# Tuning a helical minibinder against GreA

The target is GreA, a bacterial transcription elongation factor. Its binding site spans strands, loops and short helical segments, and mixes acidic residues, hydrophobic side chains and serines.

Target sequence: MAEAKKNLMTYEGLQKLEAELEDLKTNKRKANSRDIAEAREQGDLSENAEYEAAKEEQRQIENRINEITKILKNAEIADDIVDKSIVNIGSTVTLLDLEYDEELTYKIVGSTEVNSLGGKISNESPVGAAILHHKAGETVTVETEAGSFKYKILSISHDE

The binder is an 88-residue helical minibinder, starting from this sequence: PSEDEKIERIKELMREIKRESKKGTPESIERIRKAAAEAFLLARQLRGERGRRFRKLLTLQMNIPDLEEAKRNLQELADAVIEIAEGR

All structures and binding outcomes here are predicted by computation, and none has been measured. Each candidate is made from the working design, the best one so far, and compared with it.

## Helix 2 and the edges of the interface

The first candidate combines A37→T in helix 2, Q61→T in helix 3 and E76→F in helix 4, and is expected to reduce affinity. Binder A37 rests against target E145 and A146, whereas threonine meets T144. F76 settles against target L117, and position 61 makes no lasting contact in either form. Other binder residues gain contacts, but R33 and M62 leave target E145, and N73 loses its hydrogen bond to the target S116 backbone. These losses may outweigh the gains.

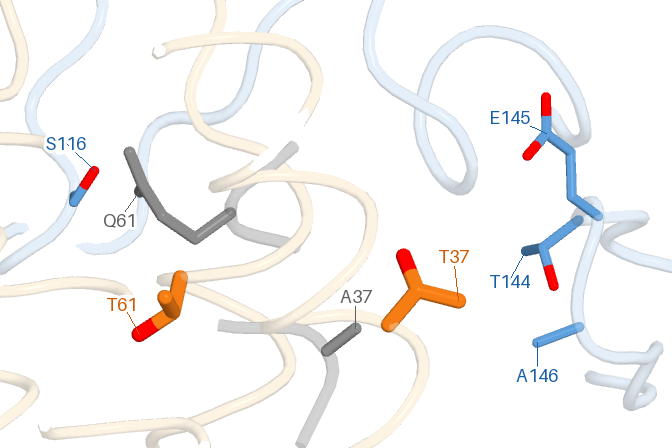
A37→T and Q61→T, with old side chains in gray, new ones in orange, and target S116, T144, E145 and A146 in blue. In every panel, a dashed line is a polar contact in that particular model; the discussion ignores those that don't recur across predictions.

With L41→S and R44→Q in helix 2, the binder is far less likely to bind, by the model. L41 lies against target A146. R44 forms salt bridges with target D97 and E99, hydrogen-bonds to Y100 through backbone, and leans on Y100 and F149. The candidate cannot be placed reliably, plausibly because it gives up both hydrophobic surface and a positive charge suited to this acidic patch.

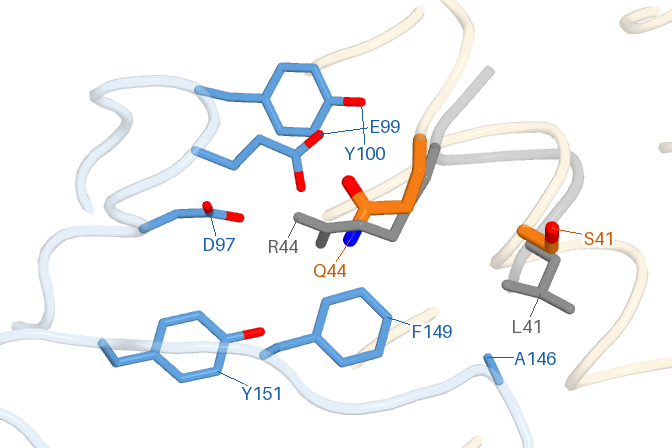
L41→S and R44→Q beside target D97, E99, Y100, A146 and F149.

Two changes in helix 4, E69→K and I84→V, are expected to enhance affinity. Binder E69 only grazes target E67, S111 and T112, K69 has no lasting partner, and neither residue at 84 has one. The contacts do not explain the gain, although replacing a negative charge with a positive one may suit an acidic target. Both changes enter the working design.

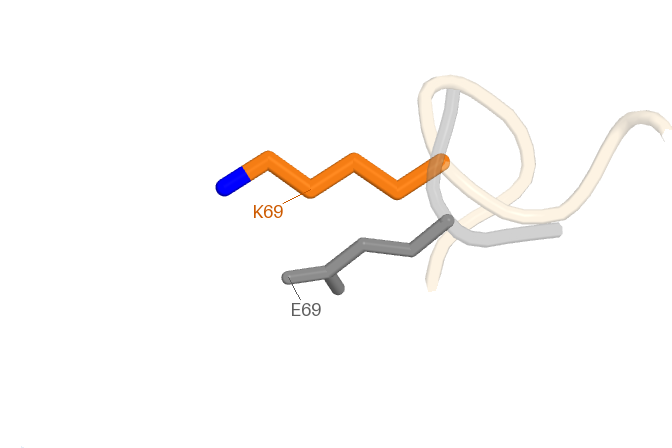
E69→K, with the old binder overlaid on the new pose and no target residue near enough to draw.

Pairing L41→E in helix 2 with L57→D in helix 3 is expected to reduce affinity sharply. In the working design, L41 touches target A146 and L57 just brushes target L117. The candidate has no dependable bound arrangement. Two new carboxylates are probably poor substitutes for leucines facing nonpolar groups.

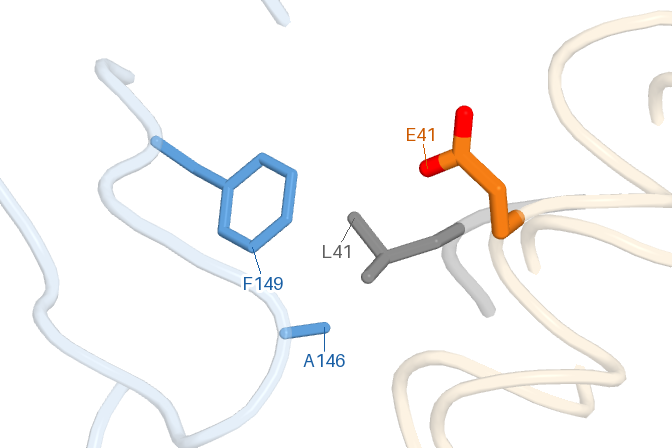
L41→E near target A146 and F149.

The next candidate joins L41→E to E76→N in helix 4, and the model finds it much less likely to bind. Binder E76 has only a glancing contact with target L117 to lose, yet again no reliable pose emerges. Suspicion falls on putting a charge at 41 beside target A146, though that change is never tested alone.

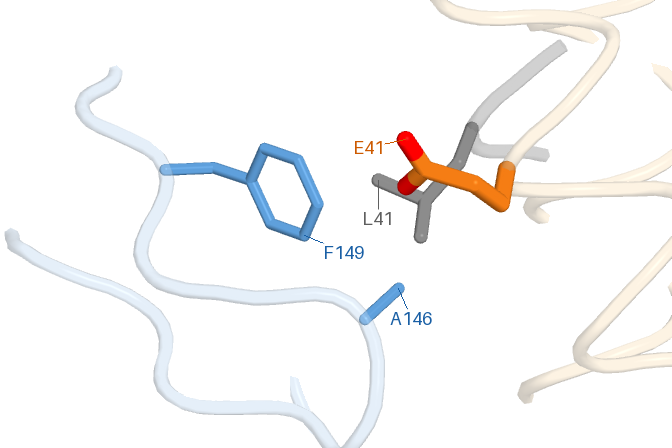
L41→E in this candidate, with target A146 and F149.

## Positions 63 and 73, opposite the target's serines

N63→Q in helix 3 and N73→D in helix 4 together make binding more likely, by the model. In the working design, N63 already touches target S125 and V127, hydrogen-bonding to S125 and to the V127 backbone. Glutamine, one methylene longer, keeps all of this and also reaches target I121. Binder N73 now only skims target V114 and S116, whereas aspartate sits against S116 and hydrogen-bonds to it. Either change could supply the gain, and both are carried forward.

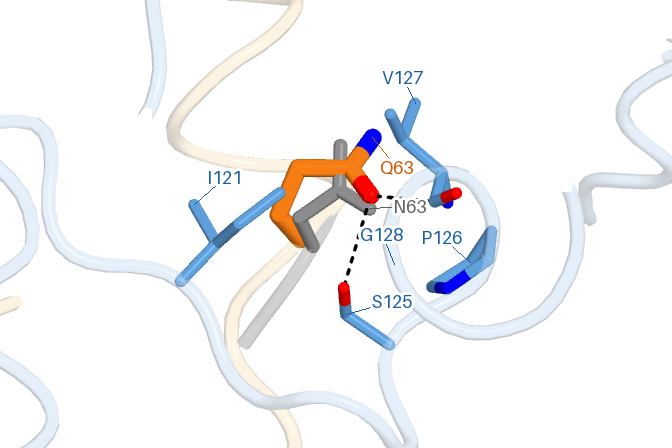
N63→Q among target I121, S125, P126, V127 and G128.

Changing the same positions again, with Q63→L and D73→T, is expected to reduce affinity greatly. Leucine retains only the contact with target V127, and its side chain cannot form hydrogen bonds. T73 meets target N115 in place of S116. The loss of hydrogen bonds at both positions is a likely cause.

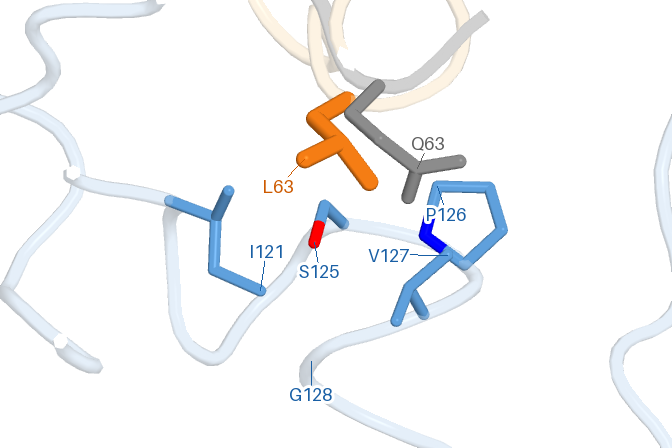
Q63→L with target I121 and S125 through G128.

A candidate carrying L41→I and Q63→T is far less likely to bind, by the model. Isoleucine preserves the contact with target A146, and binder M62 gains one with target T144. T63 still touches target I121 and V127 but makes neither of glutamine's hydrogen bonds. Its hydroxyl probably sits too close to the helix to reach, although isoleucine's different shape may also contribute.

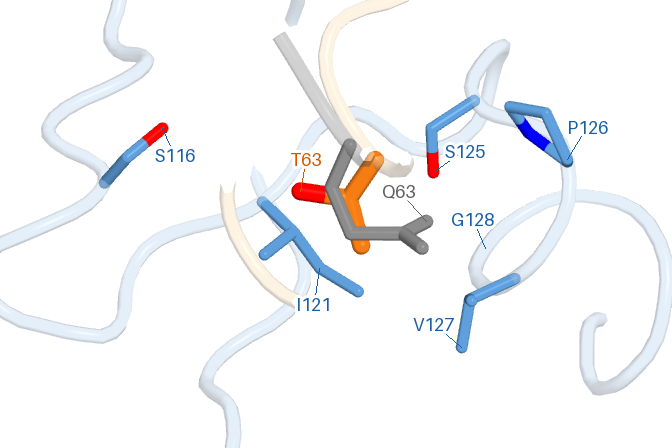
Q63→T with target S116, I121, S125 and V127.

## The loop after helix 3 and the neighbouring helices

A37→V in helix 2, R52→M in helix 3 and P65→L in the following loop are expected to enhance affinity. Valine keeps alanine's partners, target E145 and A146, and methionine lies against target E102 as arginine does. Only position 65 changes partners: proline touches target S122, while leucine lies on E124 and S125. Better nonpolar packing may be responsible, but no single change can take the credit. All three join the working design.

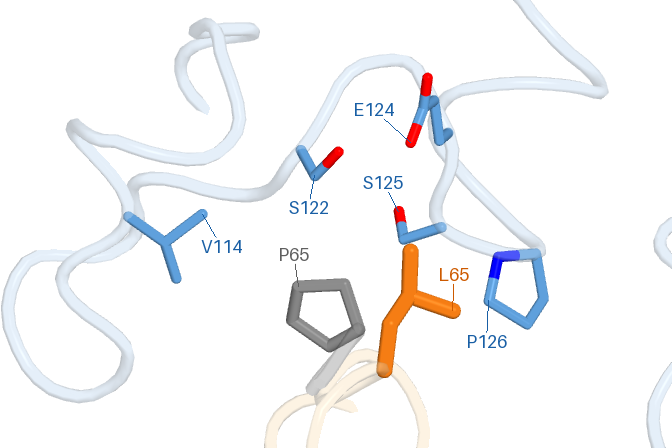
P65→L near target V114, S122, E124, S125 and P126.

Restoring three starting residues, through V37→A, Q63→N and D73→N, leaves the binder much less likely to bind, by the model. Alanine keeps valine's partners, and N63 still hydrogen-bonds to target S125 and the V127 backbone. However, N73 touches target S116 without a hydrogen bond, and binder E76 loses its contact with target L117. This hints that D73 matters, and that the hydrogen bonds at 63 are not sufficient by themselves.

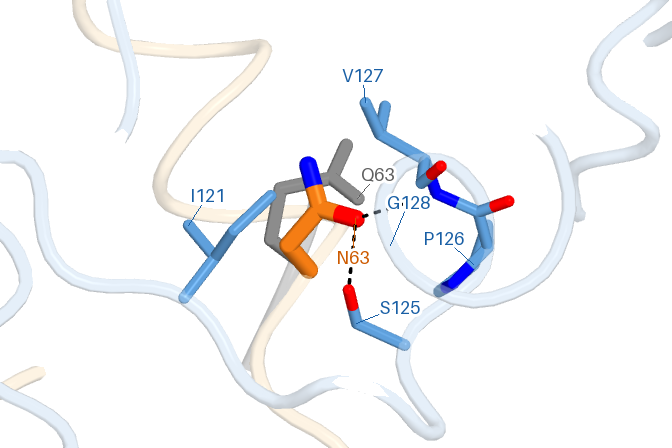
Q63→N beside target I121, S125, P126 and V127.

For L60→I with Q63→L, both in helix 3, the expected reduction in affinity is large. Isoleucine maintains the contacts with target Y106 and S116, but L63 again loses both hydrogen bonds and target I121. Binder V37 also leaves target E145, and binder L65 leaves target E124 and S125. Since D73 is retained this time, the case against leucine at 63 grows.

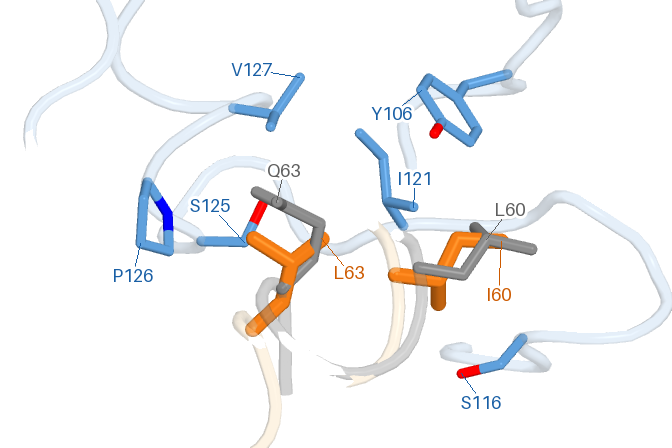
Q63→L and L60→I, with the old binder overlaid on the new pose, near target Y106, S116, I121, S125 and V127.

R19→K in helix 1, together with Q63→F, is expected to reduce affinity substantially. Neither residue at 19 holds a contact with the target. The ring of F63 reaches target Y106, P126, V127 and V142, while binder E76 parts from target L117. Touching more hydrophobic residues apparently does not make up for glutamine's hydrogen bonds.

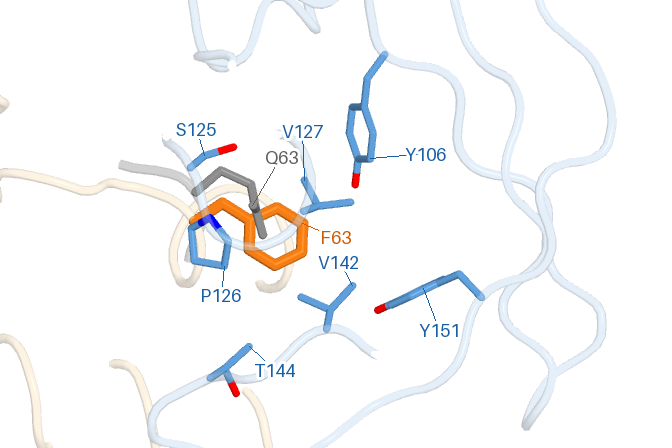
Q63→F among target Y106, S125, P126, V127 and V142.

## Helix 3 and its flanking contacts

The model makes a candidate with M52→E in helix 3 and D73→K in helix 4 far less likely to bind. M52 normally lies against target E102 and D73 bonds to target S116, but this candidate finds no trustworthy pose. Glutamate could be repelled by E102, and lysine cannot accept a hydrogen bond as aspartate can. Either or both could be the cause.

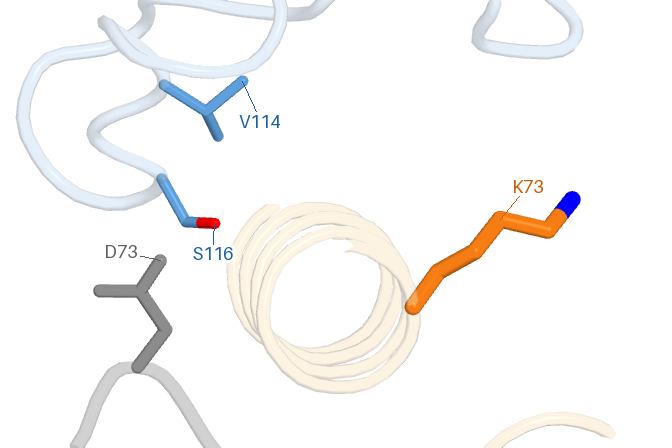
D73→K, with the candidate overlaid on the earlier design's pose, beside target V114 and S116.

L57→V and M62→L, both in helix 3, are expected to reduce affinity steeply. Valine loses a faint contact with target L117, and L62, like methionine, only brushes target P126 and T144. Yet the binder shifts on the target, and Q63 loses both hydrogen bonds. Residues with little direct contact may thus help to position those that have more.

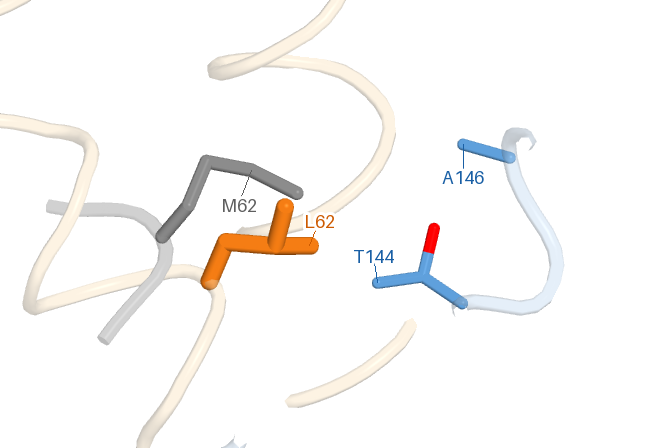
M62→L near target T144 and A146.

Combining L60→S with M62→L makes binding much less likely, by the model. S60 hydrogen-bonds to target S116 but gives up leucine's packing against Y106 and S116, while L62 rests on target T144. Binder D73 gains a bond to the S116 backbone, but Q63 loses target I121 and both hydrogen bonds. Those bonds vanish in both candidates containing M62→L, which implicates that change without isolating it.

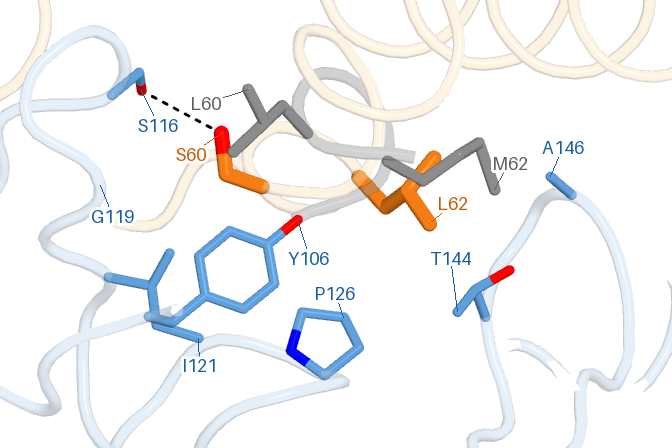
L60→S and M62→L with target Y106, S116, I121, P126 and T144.

F40→S in helix 2, R47→M in the loop after it and Q63→Y are expected to reduce affinity by a wide margin. Binder F40 fits against target A146 and F149, whereas serine has no stable partner. Position 47 has none before or after. Y63 touches only target P126, and binder L65 and E76 lose target S125 and L117 respectively. Lost aromatic packing and lost hydrogen bonds probably both contribute.

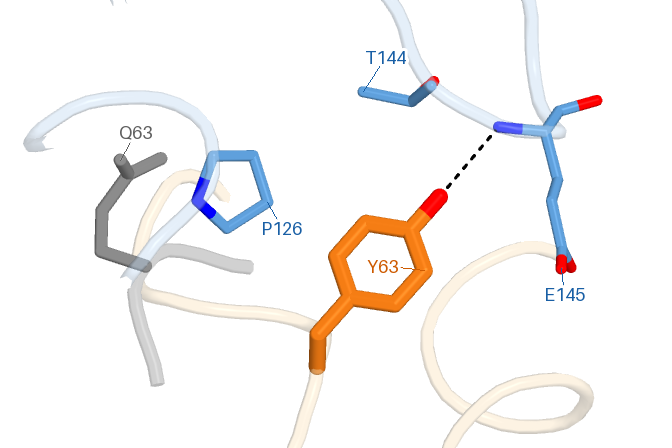
Q63→Y, with the old binder overlaid on the new pose, near target P126, T144 and E145.

## The interface as a whole

The best design carries A37→V, R52→M, N63→Q, P65→L, E69→K, N73→D and I84→V. By the model, it is far more likely to bind than the starting design, and its interface is predicted with confidence.

Final sequence: PSEDEKIERIKELMREIKRESKKGTPESIERIRKAAVEAFLLARQLRGERGMRFRKLLTLQMQILDLEKAKRDLQELADAVIEVAEGR

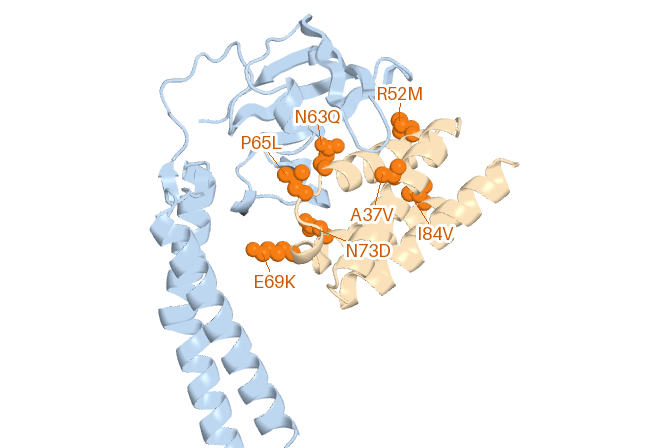
The final complex, with the target in pale blue, the binder in pale orange and side chains that differ from the start as orange spheres.

The predictions favor a binder with well-placed polar groups opposite the target's serines: glutamine at 63, bonding to target S125 and the V127 backbone, and aspartate at 73, bonding to target S116. Around these they favor nonpolar side chains, with binder V37, F40 and L41 over target A146, L60 against target Y106, and L65 on target E124 and S125. In the best model, binder R33, R44 and R55 supply positive charges for target E145, D97 and E99, and E102, respectively.

Because every candidate combines changes, advice on any one position is an inference. The predictions disfavor leucine, threonine or aromatic rings at 63, replacing D73, serine at 40, 41 or 60, and new acidic residues at 41, 52 or 57. They also argue for keeping R44 and M62, and for checking that even a conservative change nearby leaves Q63 within reach of its hydrogen-bond partners.